# Mutating a minibinder against a RelE/StbE toxin

The target is an addiction module toxin of the RelE/StbE family.

Target sequence: MKYKVIIRQKAEKQLNKLDDSMKLKIMRYIKQNLNNTDNPKKFGKALRYNLKGFWRYRVENYRIIAKIEKDKLVILIVQIDKRDKIYI

Starting binder sequence: NILEEFVAIFEEKAGGMSPEKREEALKPFKILLADHSAKFSAAKSEGEYKSLVDEMKEHLLDIIDVHQ

Structure prediction before any mutation:
């Protein structure tokens, strides 16, 4: 069974704000590793602390947050943004 | 206190959320705080402490990103 990627509107807007080079890299990652995969968990990490169904993928300094909906065979990309720095 | 610094950062980043989203983000954040409070108390080295700080940063960003 193969999963289809759906990019929600907020994440689409985030993606469209990137320079063309970075947008291409992220789109290529999604196409090659997530869309039509039978194993959406292979390259990601499950989010902890009661964030069930959410997974994180990384492309350089960017984070892709997705919800895996097994019953629909969908990887819903909810957030794409650059890793923030937290100074402590 | 390191945990107080993370609380301040959560308040800053959650300030742009709707009240409903902020409440939903607060639940996993409280669990994160409790889990790491015990880990910081048990840490024996500077390297262990730095690793815990980095881990907590990653989890905080996860919580914020899910609830944006």
């Amino acid at each position: 069974m193969k999963y289809k990627v759906i990019i929600r509107q907020k994440a689409e807007k985030q993606l469209n704000k990137l320079d063309d080079s970075m947008k291409l890299k992220i789109m290529r990652y999604i196409k090659q590793n997530l869309n039509n995969t039978d194993n959406p968990k292979k390259f990601g990490k499950a989010l902890r602390y009661n964030l069930k169904g959410f997974w994180r993928y990384r492309v350089e300094n960017y984070r892709i947050i997705a919800k895996i909906e097994k019953d629909k065979l969908v990887i819903l990309i909810v957030q794409i943004d650059k890793r923030d720095k937290i100074y402590i | 206190n390191i945990l107080e610094e993370f609380v301040a950062i959560f308040e800053e980043k959650a300030g742009g959320m709707s009240p409903e989203k902020r409440e939903e983000a607060l639940k996993p954040f409280k669990i994160l705080l409790a889990d790491h409070s015990a880990k910081f108390s048990a840490a024996k080295s500077e390297g262990e402490y730095k690793s815990l700080v980095d881990e907590m940063k990653e989890h905080l960003l996860d919580i914020i990103d899910v609830h944006q």

All structures and binding effects described here are predictions, and none has been measured.

## Round 1: L32I

Owing to L32I, the complex is predicted to weaken greatly, so the starting design remains the parent sequence.

Leu32, in the binder's second helix, rests against target Tyr49. Isoleucine still reaches Tyr49 and also meets target Asn50, but the binder shifts as a whole. Although new contacts form elsewhere, Ile2, Glu5 and Phe6 in its first helix all lose target Ile88. Isoleucine branches closer to the backbone than leucine, and this difference in shape may be enough to reseat the binder.

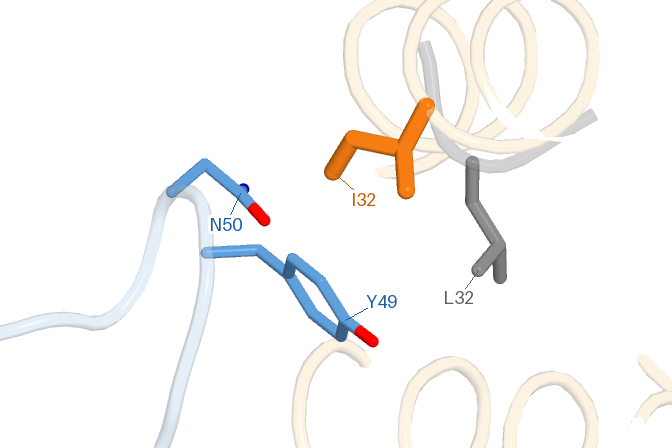
L32I beside target Tyr49 and Asn50, with the old binder laid onto the new pose, the old side chain in gray, the new one in orange and target residues in blue. Each close-up shows one of several predicted models, with close polar atoms joined by dashes; the description keeps to bonds found in a majority of the models.

## Round 2: K27E

When K27E is applied, the binder's predicted hold on the target strengthens, and this variant becomes the parent sequence.

Lys27, in the binder's second helix, has no lasting contact with the target, whereas Glu27 forms a hydrogen bond with target Asn50. A carboxylate is a good acceptor for an asparagine amide. The gain plausibly comes from adding this bond without giving up another, and a negative charge may also suit a target surface rich in arginine.

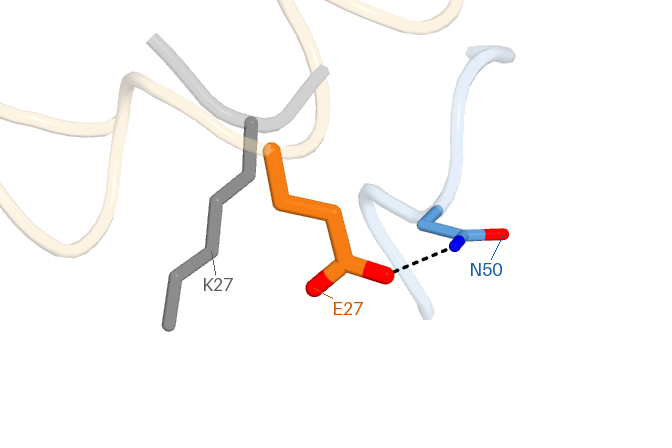
K27E shown with target Asn50.

## Round 3: D35V

The binder is changed by D35V. What follows is an impairment of predicted binding, and the mutation is dropped.

Asp35, in the binder's second helix, forms a salt bridge with target Arg48 and both touches and hydrogen bonds to target Tyr49. Valine still lies against the tyrosine but has neither a charge nor a polar group. The missing polar interactions are the likely cost.

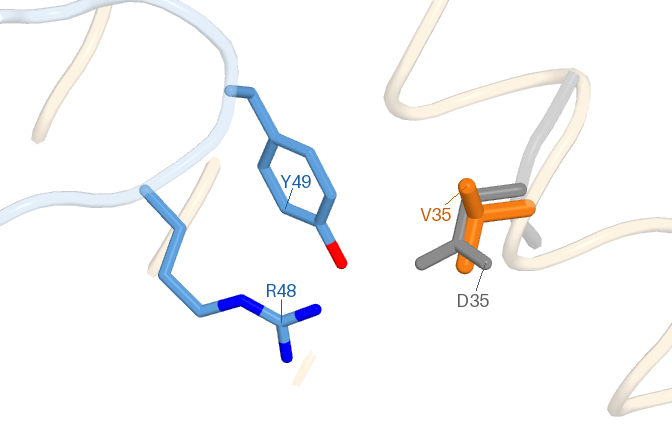
D35V shown with target Arg48 and Tyr49.

## Round 4: I63L

Due to I63L, the modelled interaction is severely undermined, and the parent sequence keeps Ile63.

This residue sits in the binder's third helix and only grazes target Leu51. With leucine, the binder cannot be placed reliably on the target. So light a contact does not explain so large an effect, though the side chain might matter for the binder's own packing.

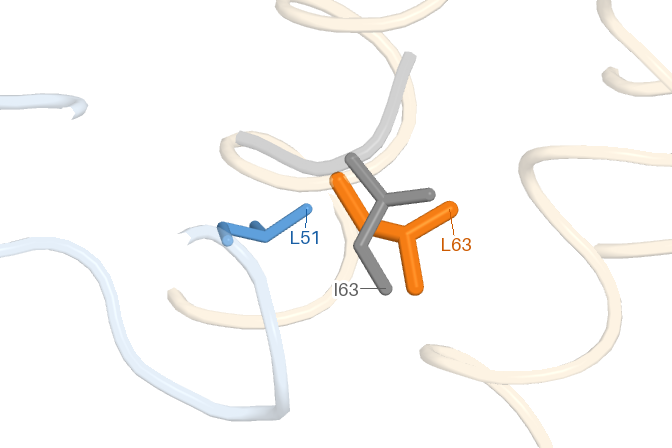
I63L shown with target Leu51.

## Round 5: I9A

Owing to I9A, the computed complex becomes much weaker, and the parent sequence is unchanged.

Ile9, in the binder's first helix, nestles against target Ile86 and Ile88, which alanine scarcely reaches. Binder Lys13 gains packing with target Asp84 and a hydrogen bond to the backbone of target Lys85, while binder Glu58 loses its packing against target Arg56. The simplest reading is that the target's hydrophobic tail needs a bulky nonpolar partner, which new contacts nearby do not replace.

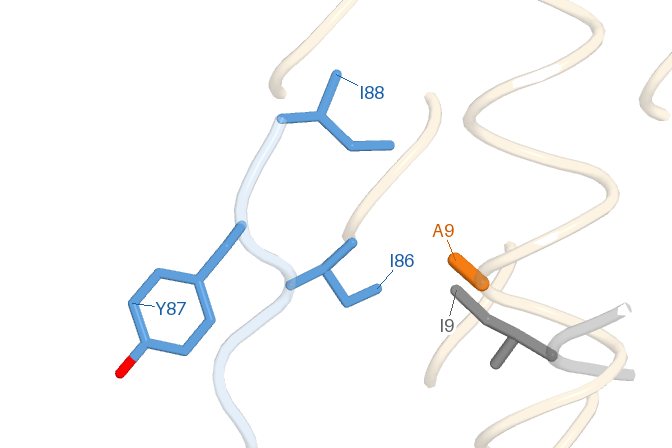
I9A shown with target Ile86, Tyr87 and Ile88.

## Round 6: D62V

When D62V is applied, contact with the target is expected to weaken sharply, so Asp62 stays.

From the binder's third helix, Asp62 touches target Leu47 and forms salt bridges with target Arg56 and Arg63. The valine variant yields no trustworthy bound structure, so its contacts cannot be read. Valine cannot balance the charge of an arginine, which probably accounts for the decline.

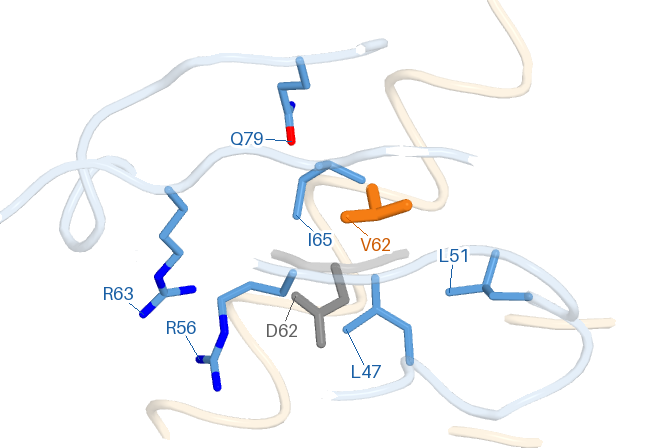
D62V among target Leu47, Leu51, Arg56, Arg63, Ile65 and Gln79.

## Round 7: L61K

The binder is changed by L61K. The predicted result is a large impairment of binding, and the parent sequence stands.

Leu61, in the binder's third helix, lies against target Asp84 and Ile86. Lysine keeps the Asp84 contact and gains a salt bridge with target Asp81, but it leaves Ile86 and brings its positive charge up against target Arg63. That arginine also loses its salt bridge with binder Glu58. The new ion pair appears to be outweighed by repulsion and lost contacts, so a charge is best judged against all its neighbours.

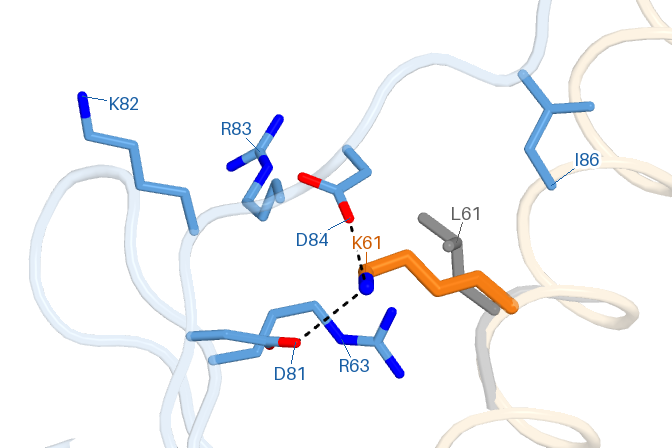
L61K shown with target residues including Arg63, Asp81, Asp84 and Ile86.

## Round 8: H59D

Due to H59D, the predicted interaction is heavily undermined, and the mutation is discarded.

His59, in the binder's third helix, sits against target Arg48 and Tyr49. Aspartate exchanges that packing for salt bridges with target Lys45 and Arg48. Some contacts appear elsewhere, but binder Glu27 loses its hydrogen bond to target Asn50, and binder Pro28 and Glu5 part from target Leu51 and Ile88, respectively. Even beside basic residues, the histidine ring seems to contribute more than an added negative charge.

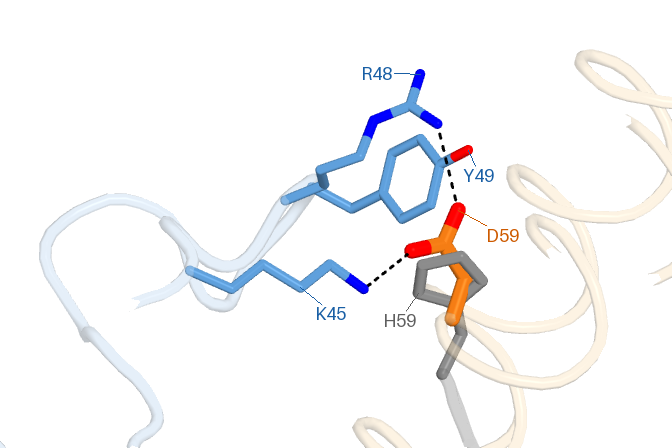
H59D shown with target Lys45, Arg48 and Tyr49.

## Round 9: L32E

Owing to L32E, the complex is expected to weaken drastically, and the parent sequence retains Leu32.

Leucine offers a nonpolar surface to the ring of target Tyr49. With glutamate, no dependable binding arrangement emerges, perhaps because a carboxylate is costly to shield from water against an aromatic ring. Since isoleucine also fares poorly here, the position appears to need leucine's shape as well as its hydrophobicity.

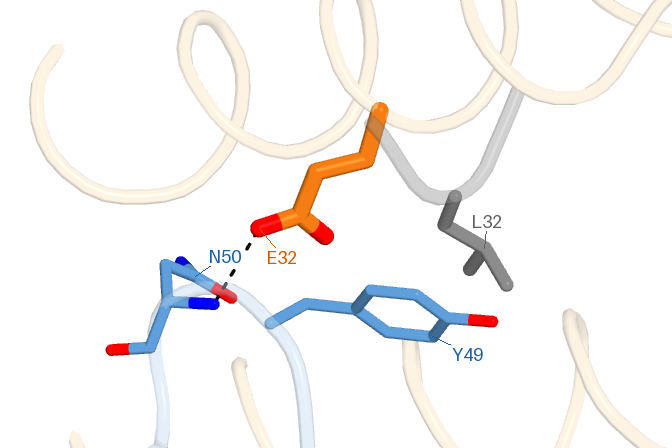
L32E shown with target Tyr49 and Asn50.

## Round 10: K39I

When K39I is applied, the modelled hold on the target weakens greatly, so Lys39 is kept.

Lys39, in the binder's second helix, lies close to the like charge of target Arg48. Isoleucine removes that apparent repulsion, yet the variant's position on the target becomes uncertain. The contacts do not explain this result, and a pair of like charges is evidently not always an opportunity for improvement.

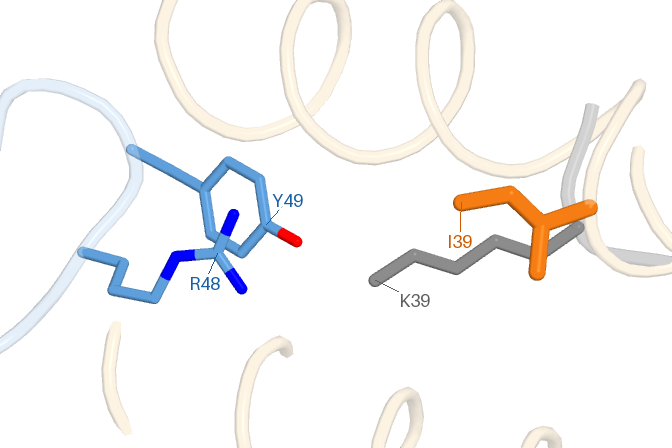
K39I beside target Arg48 and Tyr49, with the variant laid onto the earlier design's pose.

## Round 11: I63V

The binder is changed by I63V. What follows for computed binding is impairment, and the parent sequence stays as it is.

Like isoleucine, valine only brushes target Leu51. The differences lie elsewhere: binder Asp35 loses its salt bridge with target Arg48 and binder Glu58 its packing against target Arg56, while binder Leu61 picks up target Arg83. Valine shares isoleucine's branching near the backbone and does less harm than leucine, which suggests that shape here supports the interface indirectly.

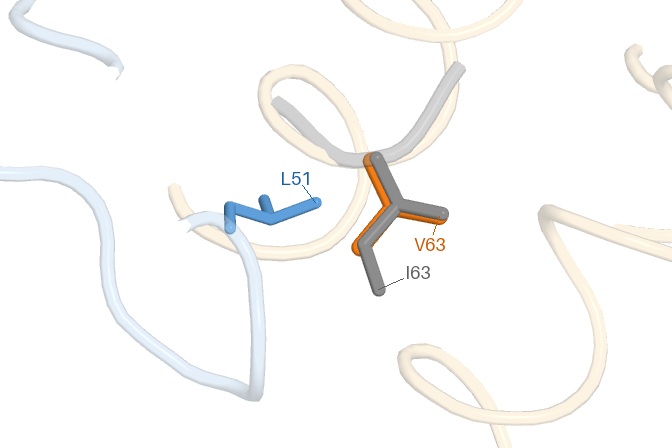
I63V shown with target Leu51.

## Round 12: D65R

Due to D65R, the interaction is predicted to be badly undermined, and the mutation is not carried forward.

Asp65, in the binder's third helix, forms a salt bridge with target Arg63 and touches target Ile65 and Gln79, though it also sits near the negative target Asp81. Arginine keeps the Gln79 contact and hydrogen bonds to the backbone of target Lys82, but now faces target Arg63 with a like charge. Binder Glu58 also loses target Arg56. Turning attraction into repulsion probably outweighs the gains, which include a salt bridge from binder Glu55 to target Arg48.

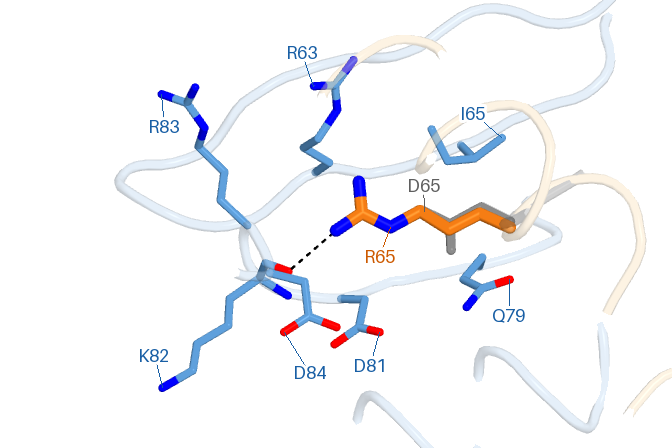
D65R shown with target residues including Arg63, Ile65, Gln79, Asp81 and Lys82.

## Round 13: E58D

Owing to E58D, the modelled complex weakens, and the parent sequence keeps Glu58.

From the binder's third helix, Glu58 rests on target Arg56 and forms salt bridges with target Arg56, Arg58, Arg63 and Arg83. Aspartate retains only the bridge to Arg58, and binder Glu5 also loses target Ile88. The charge is the same but the side chain is a methylene shorter, so reach is the likely issue.

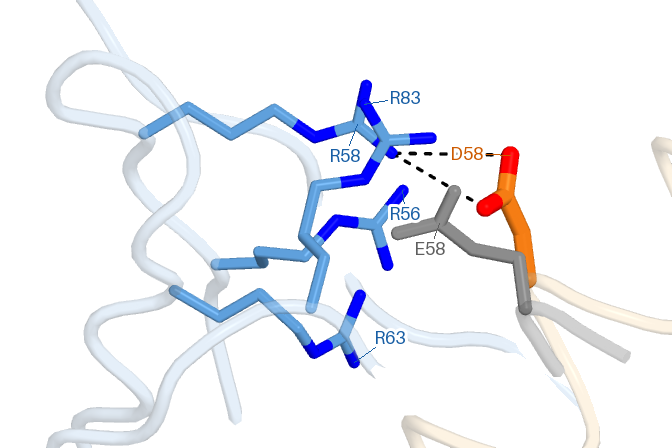
E58D shown with target Arg56, Arg58, Arg63 and Arg83.

## Round 14: I31L

When I31L is applied, contact with the target is expected to strengthen. The mutation joins K27E in the parent sequence.

Ile31, in the binder's second helix, leans on target Tyr49. Leucine preserves that contact and extends it to target Asn50, while binder Asp62 gains packing against target Arg56. Leucine carries its branch farther from the backbone, which may fit this target loop more closely, and it is also generally more favorable in a helix.

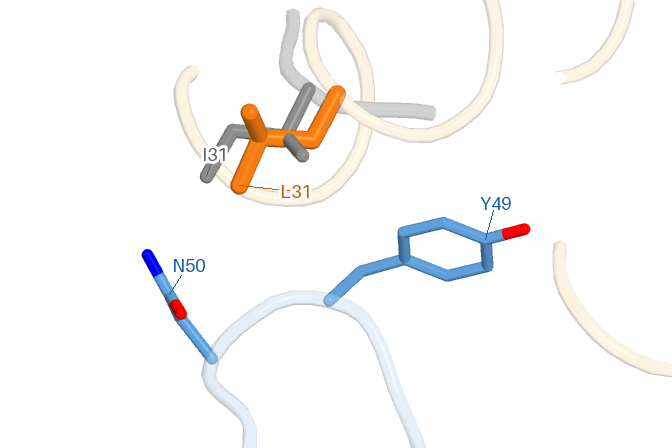
I31L shown with target Tyr49 and Asn50.

## Round 15: L32E

The binder is changed by L32E, this time with Leu31 beside it. Predicted binding is severely impaired, and the parent sequence is retained.

Binder Leu32 still lies against target Tyr49 in the parent sequence, and the glutamate variant again has no reliable placement. The same result in both backgrounds supports the inference that a carboxylate does not suit this contact.

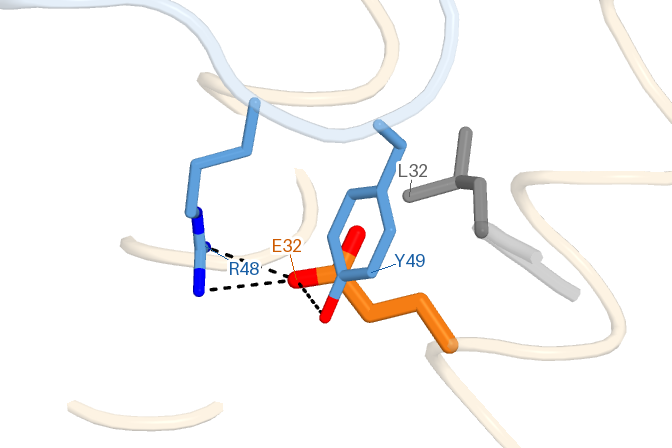
L32E shown with target Arg48 and Tyr49.

## Round 16: P28Q

Due to P28Q, the computed interaction is greatly undermined, so Pro28 stays.

Pro28, in the binder's second helix, fits against target Tyr49 and Leu51. With glutamine, the bound structure is too uncertain to interpret. A flexible polar side chain is probably a poor substitute for the compact nonpolar ring, and removing proline may also alter the shape of the helix.

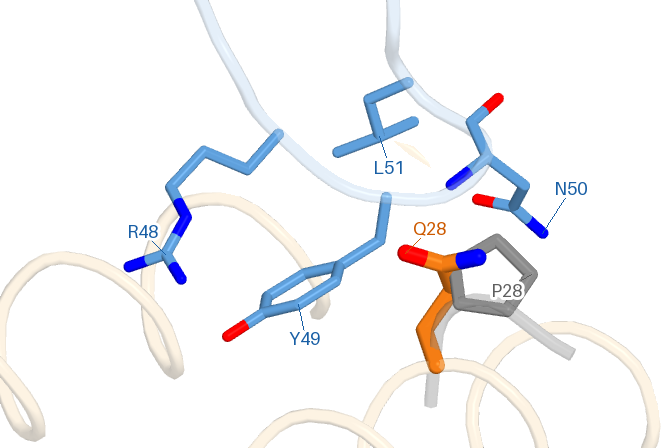
P28Q shown with target Arg48, Tyr49, Asn50 and Leu51.

## The resulting design

The best design carries K27E and I31L. It is predicted to bind far better than the starting design, and its interface is modelled with confidence.

Final binder sequence: NILEEFVAIFEEKAGGMSPEKREEALEPFKLLLADHSAKFSAAKSEGEYKSLVDEMKEHLLDIIDVHQ

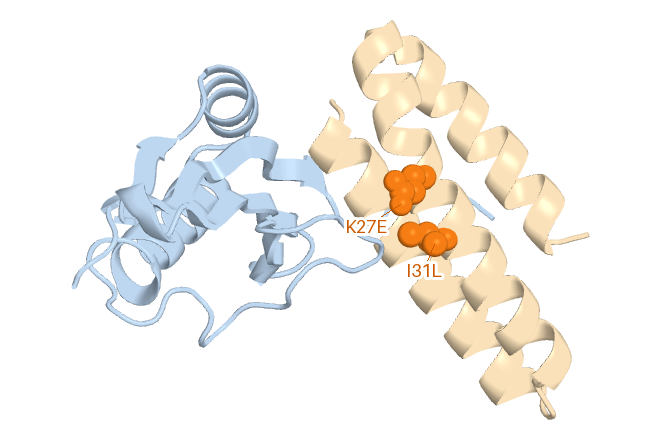
The whole final complex, with the target in pale blue, the binder in pale orange and the side chains that differ from the start as orange spheres.

## What this target wants from a binder

At the target loop from Arg48 to Leu51, the predictions favor closely fitted packing supported by polar bonds. Binder Pro28, Leu31, Leu32 and His59 gather around target Tyr49, binder Asp35 engages target Arg48 and Tyr49, and binder Glu27 hydrogen bonds to target Asn50. Both retained mutations add a contact with that asparagine.

Opposite target Arg56, Arg58 and Arg63, the predictions favor acidic side chains on the binder's third helix: a glutamate with enough reach at position 58, and aspartates at 62 and 65. At target Ile86 and Ile88, they favor nonpolar bulk such as binder Ile9. Binder Ile2, Glu5 and Phe6 also touch this tail, although no mutation tests them.

The predictions argue against removing or shortening the acids that form these salt bridges, placing positive charges near target Arg63, and trading packing for a charge at binder positions 32, 59 or 61. They also favor keeping binder Lys39 and Ile63, whose contacts do not reveal their importance. Even exchanges between leucine and isoleucine need checking site by site, since leucine is favored at binder positions 31 and 32, and isoleucine at 63.